# Designing a minibinder for a dirigent protein from Oleeae

Target sequence: MHIFIQDEVGDANPTVWEVARSNITSTSPTSFGQVRVLDNLLTVGPDRNSQRVGRAQGLIAFADLQESTLTMNLNFVFTSGQYNGSTLCMLGRNPLGNQYRELAIVGGTGVF

Starting minibinder: SLRDDDIRIHWVQGGRMDPNTRVIERRGASGRRYYVLLELVTPDRLEITVFDADGRELAEAEVPASASEAEIDAAIDRAVAEADQ

Backbone model:
């Protein structure tokens, strides 16, 4: 099964927010030290108007001085569909410039 | 606990996917619309997944990551034809 995390791109109501930065973030080529929190829609298809199944919630941070890389800690909270009432937890390193990237599901609740 | 079920999680921002994934639209011979997800799942392997408009997975295919664009298009066309039956 495939689940899609929709970052909000609307003018008024973004679902990803910067909450902290380092003194060096604005001059860092990798945005080092920037922290964002997010509460993003989960959908069954790539179109944002496809059926909603839950929320992806948590934090991401630019945590590599030399390459654009996120450390990510997200909970996928299912609020409808087959997995309603269950959660998955993702914790990983996302090197944005790499062709191949792997992020771990490190736990879950409910049916997972 | 994780199950044996294959769950894939994809990030979409402004309608764009992660660099190792792509979504395109195709029409089957029936005229029905399908979404086709292309995903580089390992350095060597490109997976193709066909969804209907409701997000149901209908078909899968796999090609080498080294496949040409023509080989990828042919694999997409075969997978869409399978989904459209």
């Amino acid at each position: 099964m495939h689940i899609f995390i929709q970052d909000e791109v609307g003018d008024a109501n973004p679902t990803v927010w910067e909450v902290a930065r380092s003194n060096i973030t604005s001059t860092s080529p990798t945005s080092f030290g920037q922290v964002r929190v997010l509460d993003n829609l989960l959908t069954v298809g790539p179109d944002r108007n496809s059926q909603r199944v839950g929320r992806a919630q948590g934090l991401i941070a630019f945590a590599d001085l030399q390459e654009s890389t996120l450390t990510m800690n997200l909970n996928f909270v299912f609020t409808s569909g087959q997995y309603n009432g269950s959660t998955l937890c993702m914790l990983g390193r996302n090197p944005l410039g790499n062709q191949y990237r792997e992020l771990a599901i490190v736990g879950g609740t409910g049916v997972f | 606990s994780l199950r044996d079920d294959d769950i894939r999680i994809h990030w979409v921002q402004g309608g764009r996917m992660d660099p190792n994934t792509r979504v395109i639209e195709r029409r089957g011979a029936s005229g029905r619309r399908y979404y086709v997800l292309l995903e580089l799942v390992t350095p060597d392997r490109l997976e193709i997944t066909v969804f209907d408009a409701d997000g149901r997975e209908l078909a899968e295919a796999e090609v080498p990551a080294s496949a040409s664009e023509a080989e990828i298009d042919a694999a997409i066309d075969r997978a869409v034809a399978e989904a459209d039956q």

All structures and binding effects described here are computed, not measured.

## 1. Positions 8, 14 and 41

Changing binder R to G at position 8, G to Y at position 14 and V to K at position 41 is predicted to diminish binding. The variant has no reliable docked model. In the starting design, R8 lies in the binder's first strand, hydrogen bonding through its backbone to target M1 and I3 and resting against target H2. Flexible glycine may loosen that pairing, though the other changes, at marginal contacts, could contribute. The starting design remains the template, the best so far.

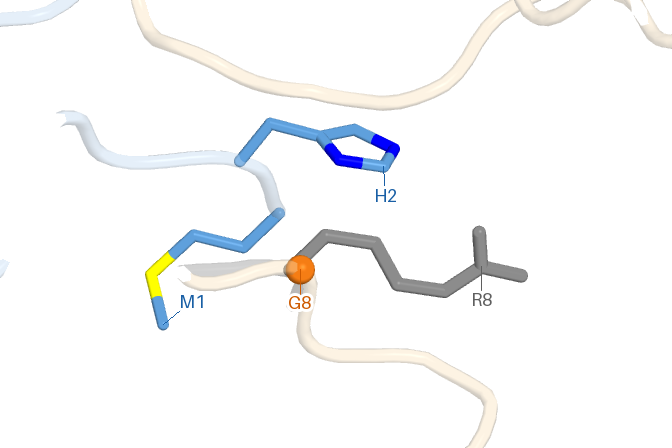
R to G at position 8 beside target M1 and H2, with the old side chain gray, the new one orange and target residues blue. In every panel, a dashed line is a polar contact in that particular model; the text goes by what most predictions agree on, which may be fewer bonds.

## 2. Positions 8, 9 and 10

With R to L at position 8, I to T at position 9 and H to E at position 10, the variant underperforms badly in silico, and its placement is uncertain. In the template, binder I9 touches target I5 and F76, while binder H10 hydrogen bonds to target H2 and lies against target F4. Polar threonine and charged glutamate probably suit these nonpolar contacts poorly. The template stays.

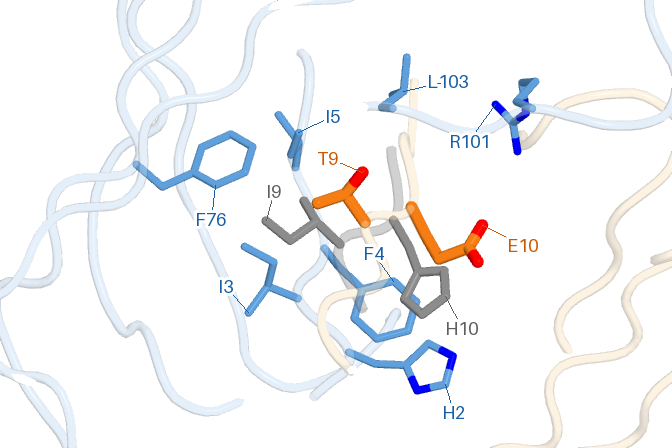
I to T at position 9 and H to E at position 10, with target H2, I3, F4, I5 and F76.

## 3. Positions 1, 9 and 11

The combination of S to D at position 1, I to V at position 9 and W to P at position 11 is computed to be unfavorable and is dropped. No dependable pose emerges. The template's W11 reaches from the first strand to target I5, L38, M72 and L74, and hydrogen bonds to target D7. Proline removes that large ring and fits strands poorly, making it the likeliest culprit, although valine also shortens the neighboring hydrophobic contact.

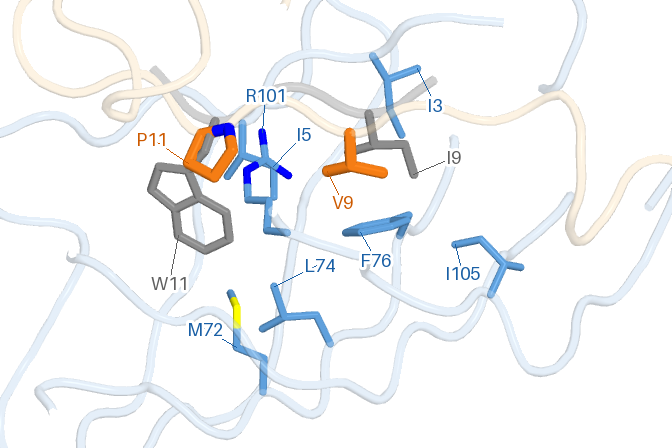
I to V at position 9 and W to P at position 11, with target I5, M72, L74 and F76.

## 4. Positions 5, 13 and 40

Changing D to Q at position 5, Q to E at position 13 and L to A at position 40 leaves predicted binding about the same. Binder positions 5 and 40 only graze the target, before and after. In its loop, binder E13 gains contact with target V9 but brings a negative charge near target D7, effects that may offset each other. The template is unchanged.

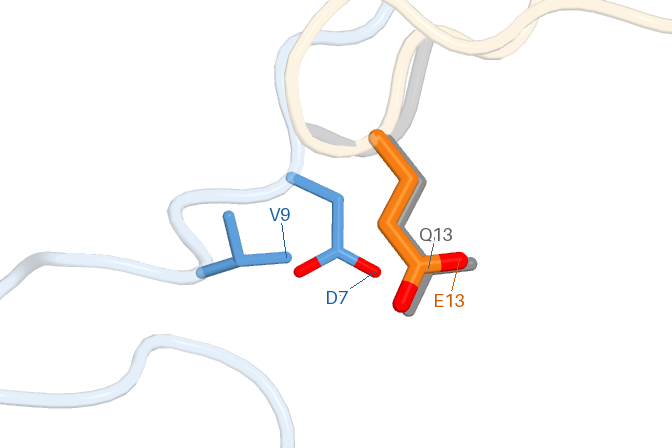
Q to E at position 13, with target D7 and V9.

## 5. Positions 18, 55 and 57

A variant with D to E at position 18, G to K at position 55 and E to Y at position 57 underperforms in silico and cannot be docked with confidence. All are loop positions. Binder G55 and E57 hardly meet the target in the template, but D18 forms a salt bridge with target R101. The longer glutamate might misplace that charge, or losing glycine might strain its loop. None of this carries forward.

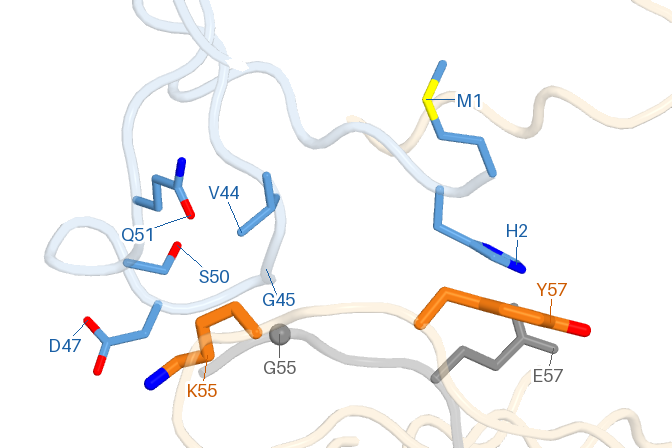
G to K at position 55 and E to Y at position 57, with target H2, V44, D47 and S50.

## 6. Positions 13 and 23

Together, Q to D at position 13 and V to I at position 23 are predicted to boost binding greatly. In the second strand, binder V23 touches only target P46, whereas the longer isoleucine also reaches target F4. Binder M17 shifts from F4 to target L70 and gains a backbone hydrogen bond to target N94.

Better hydrophobic filling is a plausible explanation, especially since binder D13 sits near the like-charged target D7, but neither change is tested alone. This variant becomes the template.

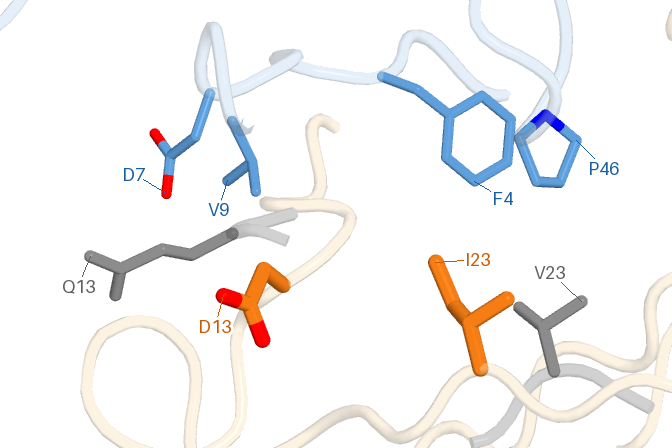
V to I at position 23 and Q to D at position 13, with target F4, D7, V9 and P46.

## 7. Positions 1, 39 and 43

Introducing S to N at position 1, E to L at position 39 and P to N at position 43 is predicted to destabilize the complex severely. Binder position 1 has no lasting contact either way, and position 39 loses a faint one with target H2. The clearer loss is in a loop, where binder P43 rests against target Y100 but asparagine merely brushes target Q99. That aromatic ring seems to prefer a nonpolar partner. The template is kept.

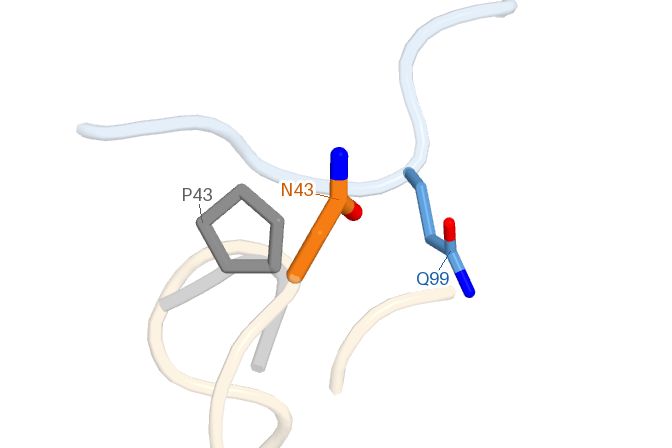
P to N at position 43 near target Q99, with the old binder overlaid on the new pose.

## 8. Positions 8 and 40

Changing R to W at position 8 and L to Y at position 40 is computed to be unfavorable. Binder W8 keeps the backbone pairing and the contact with target H2. In the third strand, binder L40 touches target Y100, but tyrosine meets target Q99 instead. Binder I7 loses target L88, while new hydrogen bonds appear elsewhere. These mixed contacts do not clearly explain the result, and the variant is set aside.

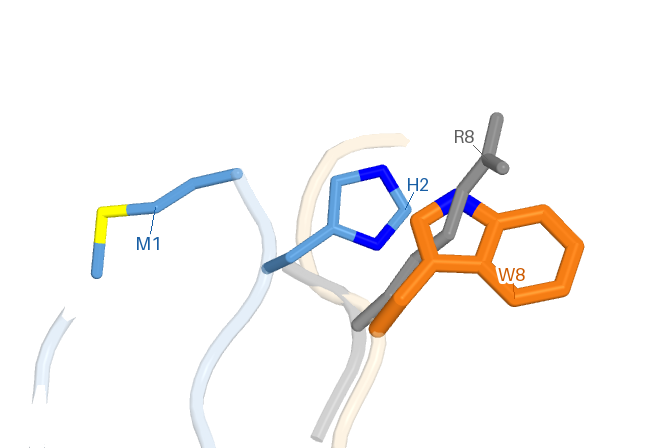
R to W at position 8, with target M1 and H2.

## 9. Positions 35, 42 and 43

With Y to K at position 35, T to A at position 42 and P to L at position 43, the variant strongly outperforms the template in silico. In the third strand, binder K35 keeps tyrosine's contact with target P46 but gives up its hydrogen bond to target D47. Lysine may complement that acidic neighborhood, although no salt bridge is seen.

Binder A42 gains a backbone hydrogen bond to target Y100, and binder L43 and P19 both lie against that residue, suggesting a closer fit there. All three changes enter the template.

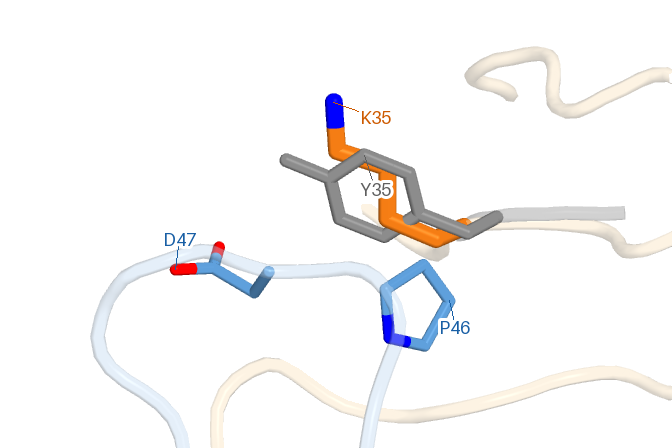
Y to K at position 35, with target P46 and D47.

## 10. Positions 35, 37 and 43

The set of K to Y at position 35, L to V at position 37 and L to P at position 43 is predicted to diminish binding sharply. Binder Y35 regains its hydrogen bond to target D47, and P43 still meets target Y100. The shorter binder V37, in the third strand, keeps target F4 but loses H2. Elsewhere, binder D18 loses its salt bridge and P19 leaves target Q99 and Y100. The restored hydrogen bond apparently cannot compensate, so the template stays.

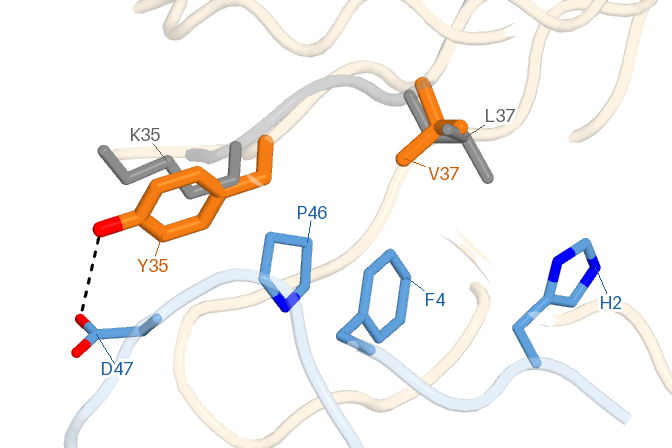
K to Y at position 35 and L to V at position 37, with target H2, F4, P46 and D47.

## 11. Positions 6, 7 and 37

Changing D to I at position 6, I to Q at position 7 and L to K at position 37 is computed to be highly unfavorable, leaving no trustworthy pose. In the template, binder D6 pairs its backbone with target M1, I7 nestles among target Y83, L88 and F112, and L37 covers target H2 and F4. Putting polar groups into these largely hydrophobic contacts is the probable cost. The variant is discarded.

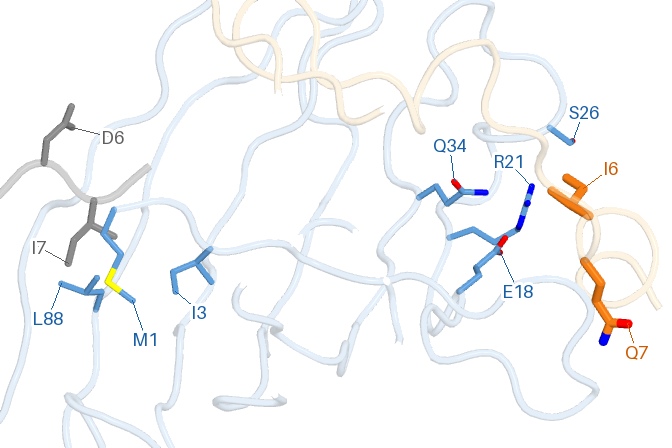
D to I at position 6 and I to Q at position 7, overlaid on the earlier design's pose, with target M1, I3 and L88.

## 12. Positions 5 and 35

Pairing D to W at position 5 with K to Y at position 35 underperforms by a wide margin in silico. Loop residue D5 of the binder only skims target Y83, while tryptophan lies against both Y83 and target F112. Binder Y35 again hydrogen bonds to target D47, but binder M17 loses a backbone hydrogen bond to target R101. Both variants that restore Y35 fare poorly, casting suspicion on that change. The template keeps K35.

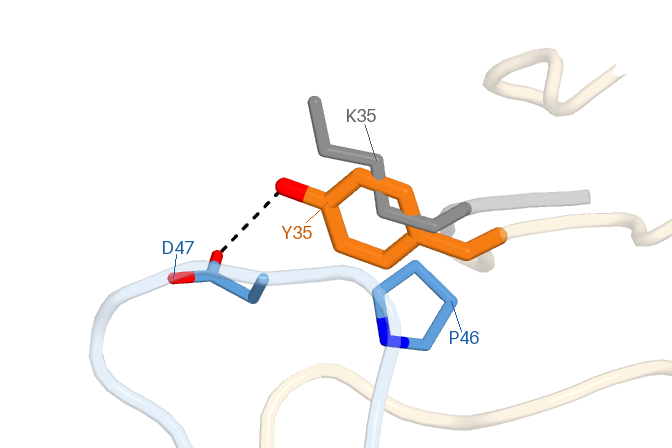
K to Y at position 35, with target P46 and D47.

## 13. Positions 2, 7 and 8

Combining L to E at position 2, I to T at position 7 and R to P at position 8 is predicted to destabilize the complex greatly. Binder E2 loses leucine's light contacts, and T7 keeps little of isoleucine's hold on target Y83, L88 and F112. Binder P8, which has no amide hydrogen, still pairs with target I3 but not M1, and binder D6 also loses its bond to M1. This end of the strand appears to fray, and the template stands.

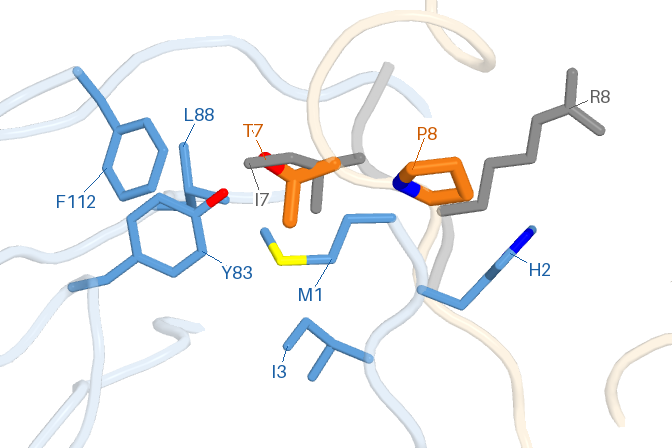
I to T at position 7 and R to P at position 8, with target M1, I3, Y83, L88 and F112.

## 14. Positions 23, 51 and 53

Changing I to T at position 23, F to Y at position 51 and A to E at position 53 is predicted to diminish binding considerably. Binder T23 retains target P46 but no longer reaches F4, consistent with a need for hydrophobic bulk there. In the fourth strand, binder Y51 trades target H2 for G45, while E53 puts an acid on the fringe of target D47. The binder's D18 salt bridge also disappears. None of the changes is kept.

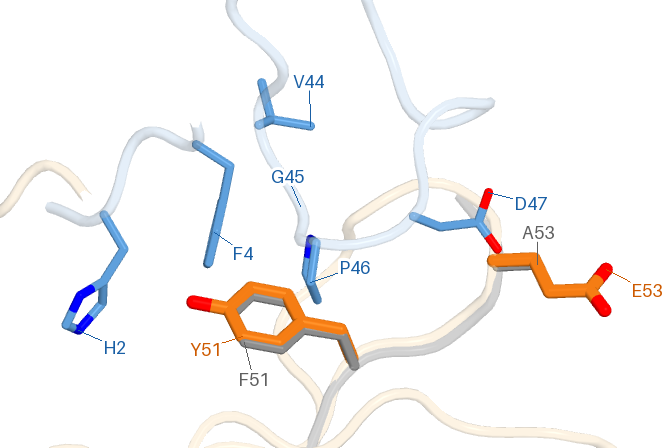
F to Y at position 51 and A to E at position 53, with target H2, F4, G45, P46 and D47.

## 15. Positions 18 and 43

With D to E at position 18 and L to Y at position 43, the variant markedly underperforms in silico. Binder E18 has the same charge as aspartate, yet only grazes target R101, so side-chain length seems to matter for this salt bridge. Binder Y43 still touches target Y100, but binder R16, M17 and P19 each lose a contact, suggesting their loop sits less well. The template is retained.

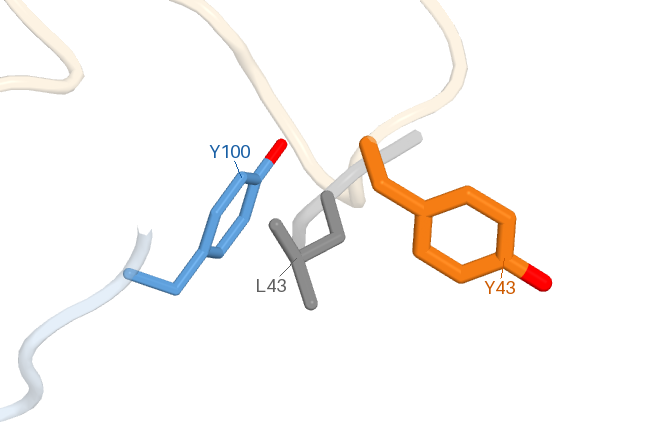
L to Y at position 43, with target Y100.

## 16. Positions 5, 37 and 43

The combination of D to W at position 5, L to V at position 37 and L to P at position 43 is predicted to stabilize the complex. Unlike aspartate, binder W5 lies against target M1, Y83 and F112 and hydrogen bonds to the backbone of target V111. Binder I7 yields Y83 and F112 to it and shifts toward target M1 and I105. Binder V37 exchanges target H2 for P46, and P43 stays against target Y100.

These changes all appear in variants 10 or 12 alongside Y35, which strengthens the inference that tyrosine causes the trouble there. This variant becomes the template.

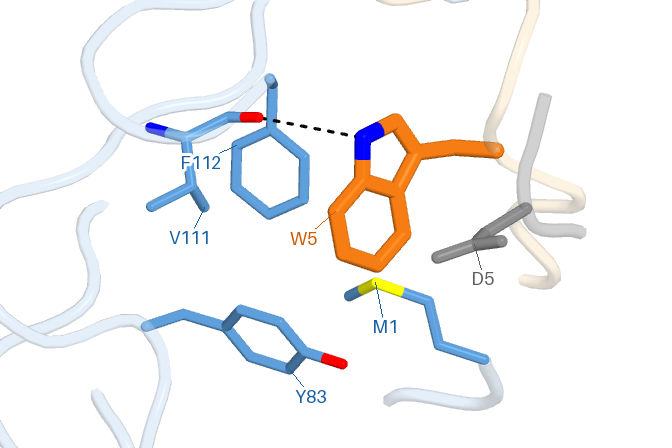
D to W at position 5, with target M1, Y83, V111 and F112.

## 17. Positions 10, 11 and 37

Changing H to Y at position 10, W to F at position 11 and V to L at position 37 is computed to be very unfavorable. Binder Y10 preserves the backbone pairing but loses histidine's hydrogen bond to target H2. The smaller binder F11 keeps target I5, M72 and L74 but falls short of M90 and L103. Binder L37 loses target P46, though leucine serves in earlier templates, so the first-strand changes are the likelier cause. The template stays.

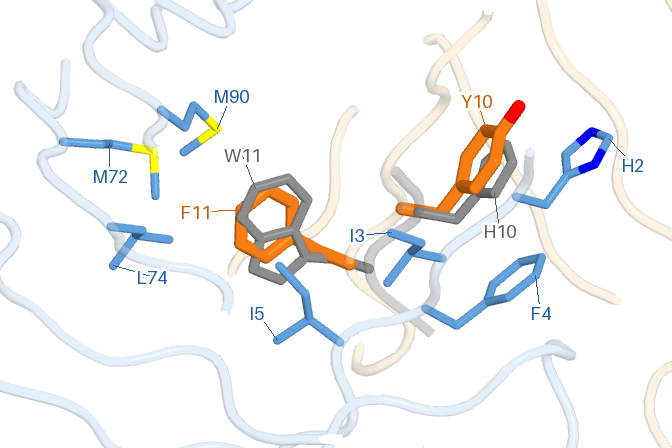
W to F at position 11 and H to Y at position 10, with target H2, F4, I5, M72, L74 and M90.

## 18. Positions 49, 51 and 53

A variant with T to V at position 49, F to M at position 51 and A to V at position 53 is predicted to diminish binding substantially. Binder positions 49 and 53 remain peripheral. Binder M51 keeps target H2 and F4 but loses P46, which a flat ring may cover better than a flexible chain. Farther away, binder W11 loses target M90 and L103. These changes are not kept.

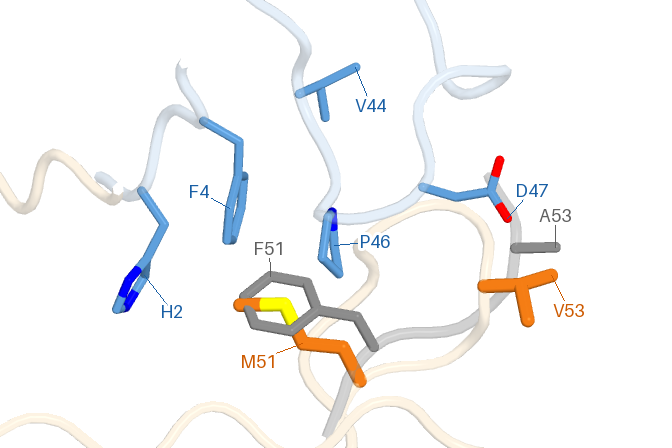
F to M at position 51 and A to V at position 53, with target H2, F4, P46 and D47.

## What the target wants

The best design is variant 16, which far outperforms the start in silico and has a confidently modelled interface. It differs from the start by W5, D13, I23, K35, V37 and A42.

Final sequence: SLRDWDIRIHWVDGGRMDPNTRIIERRGASGRRYKVVLELVAPDRLEITVFDADGRELAEAEVPASASEAEIDAAIDRAVAEADQ

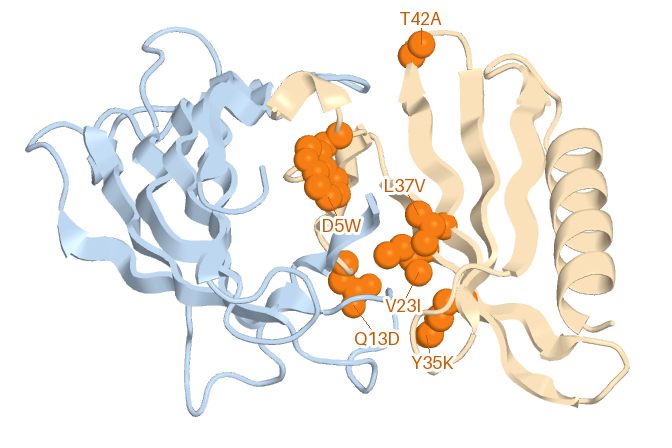
The whole final complex, with the target pale blue, the binder pale orange and side chains that differ from the start as orange spheres.

The predictions favor a binder strand, spanning positions 6 to 11, that pairs with target M1, I3 and I5. Along it they favor hydrophobic I7 and I9, H10 for its hydrogen bond to target H2, and W11 to reach target M72, L74, M90 and L103. Just ahead of it, binder W5 can cover target Y83 and F112.

Target F4 and P46 appear to want nonpolar cover, supplied by binder I23, V37 and F51, with lysine favored over tyrosine at position 35. Near target Y100 and R101, the predictions favor the short acid D18 and proline or leucine at binder position 43.

They disfavor glycine or proline in the pairing strand, polar replacements at the hydrophobic contacts, a smaller ring at position 11 and a longer acid at position 18. Because every variant combines changes, these preferences for individual positions remain inferences.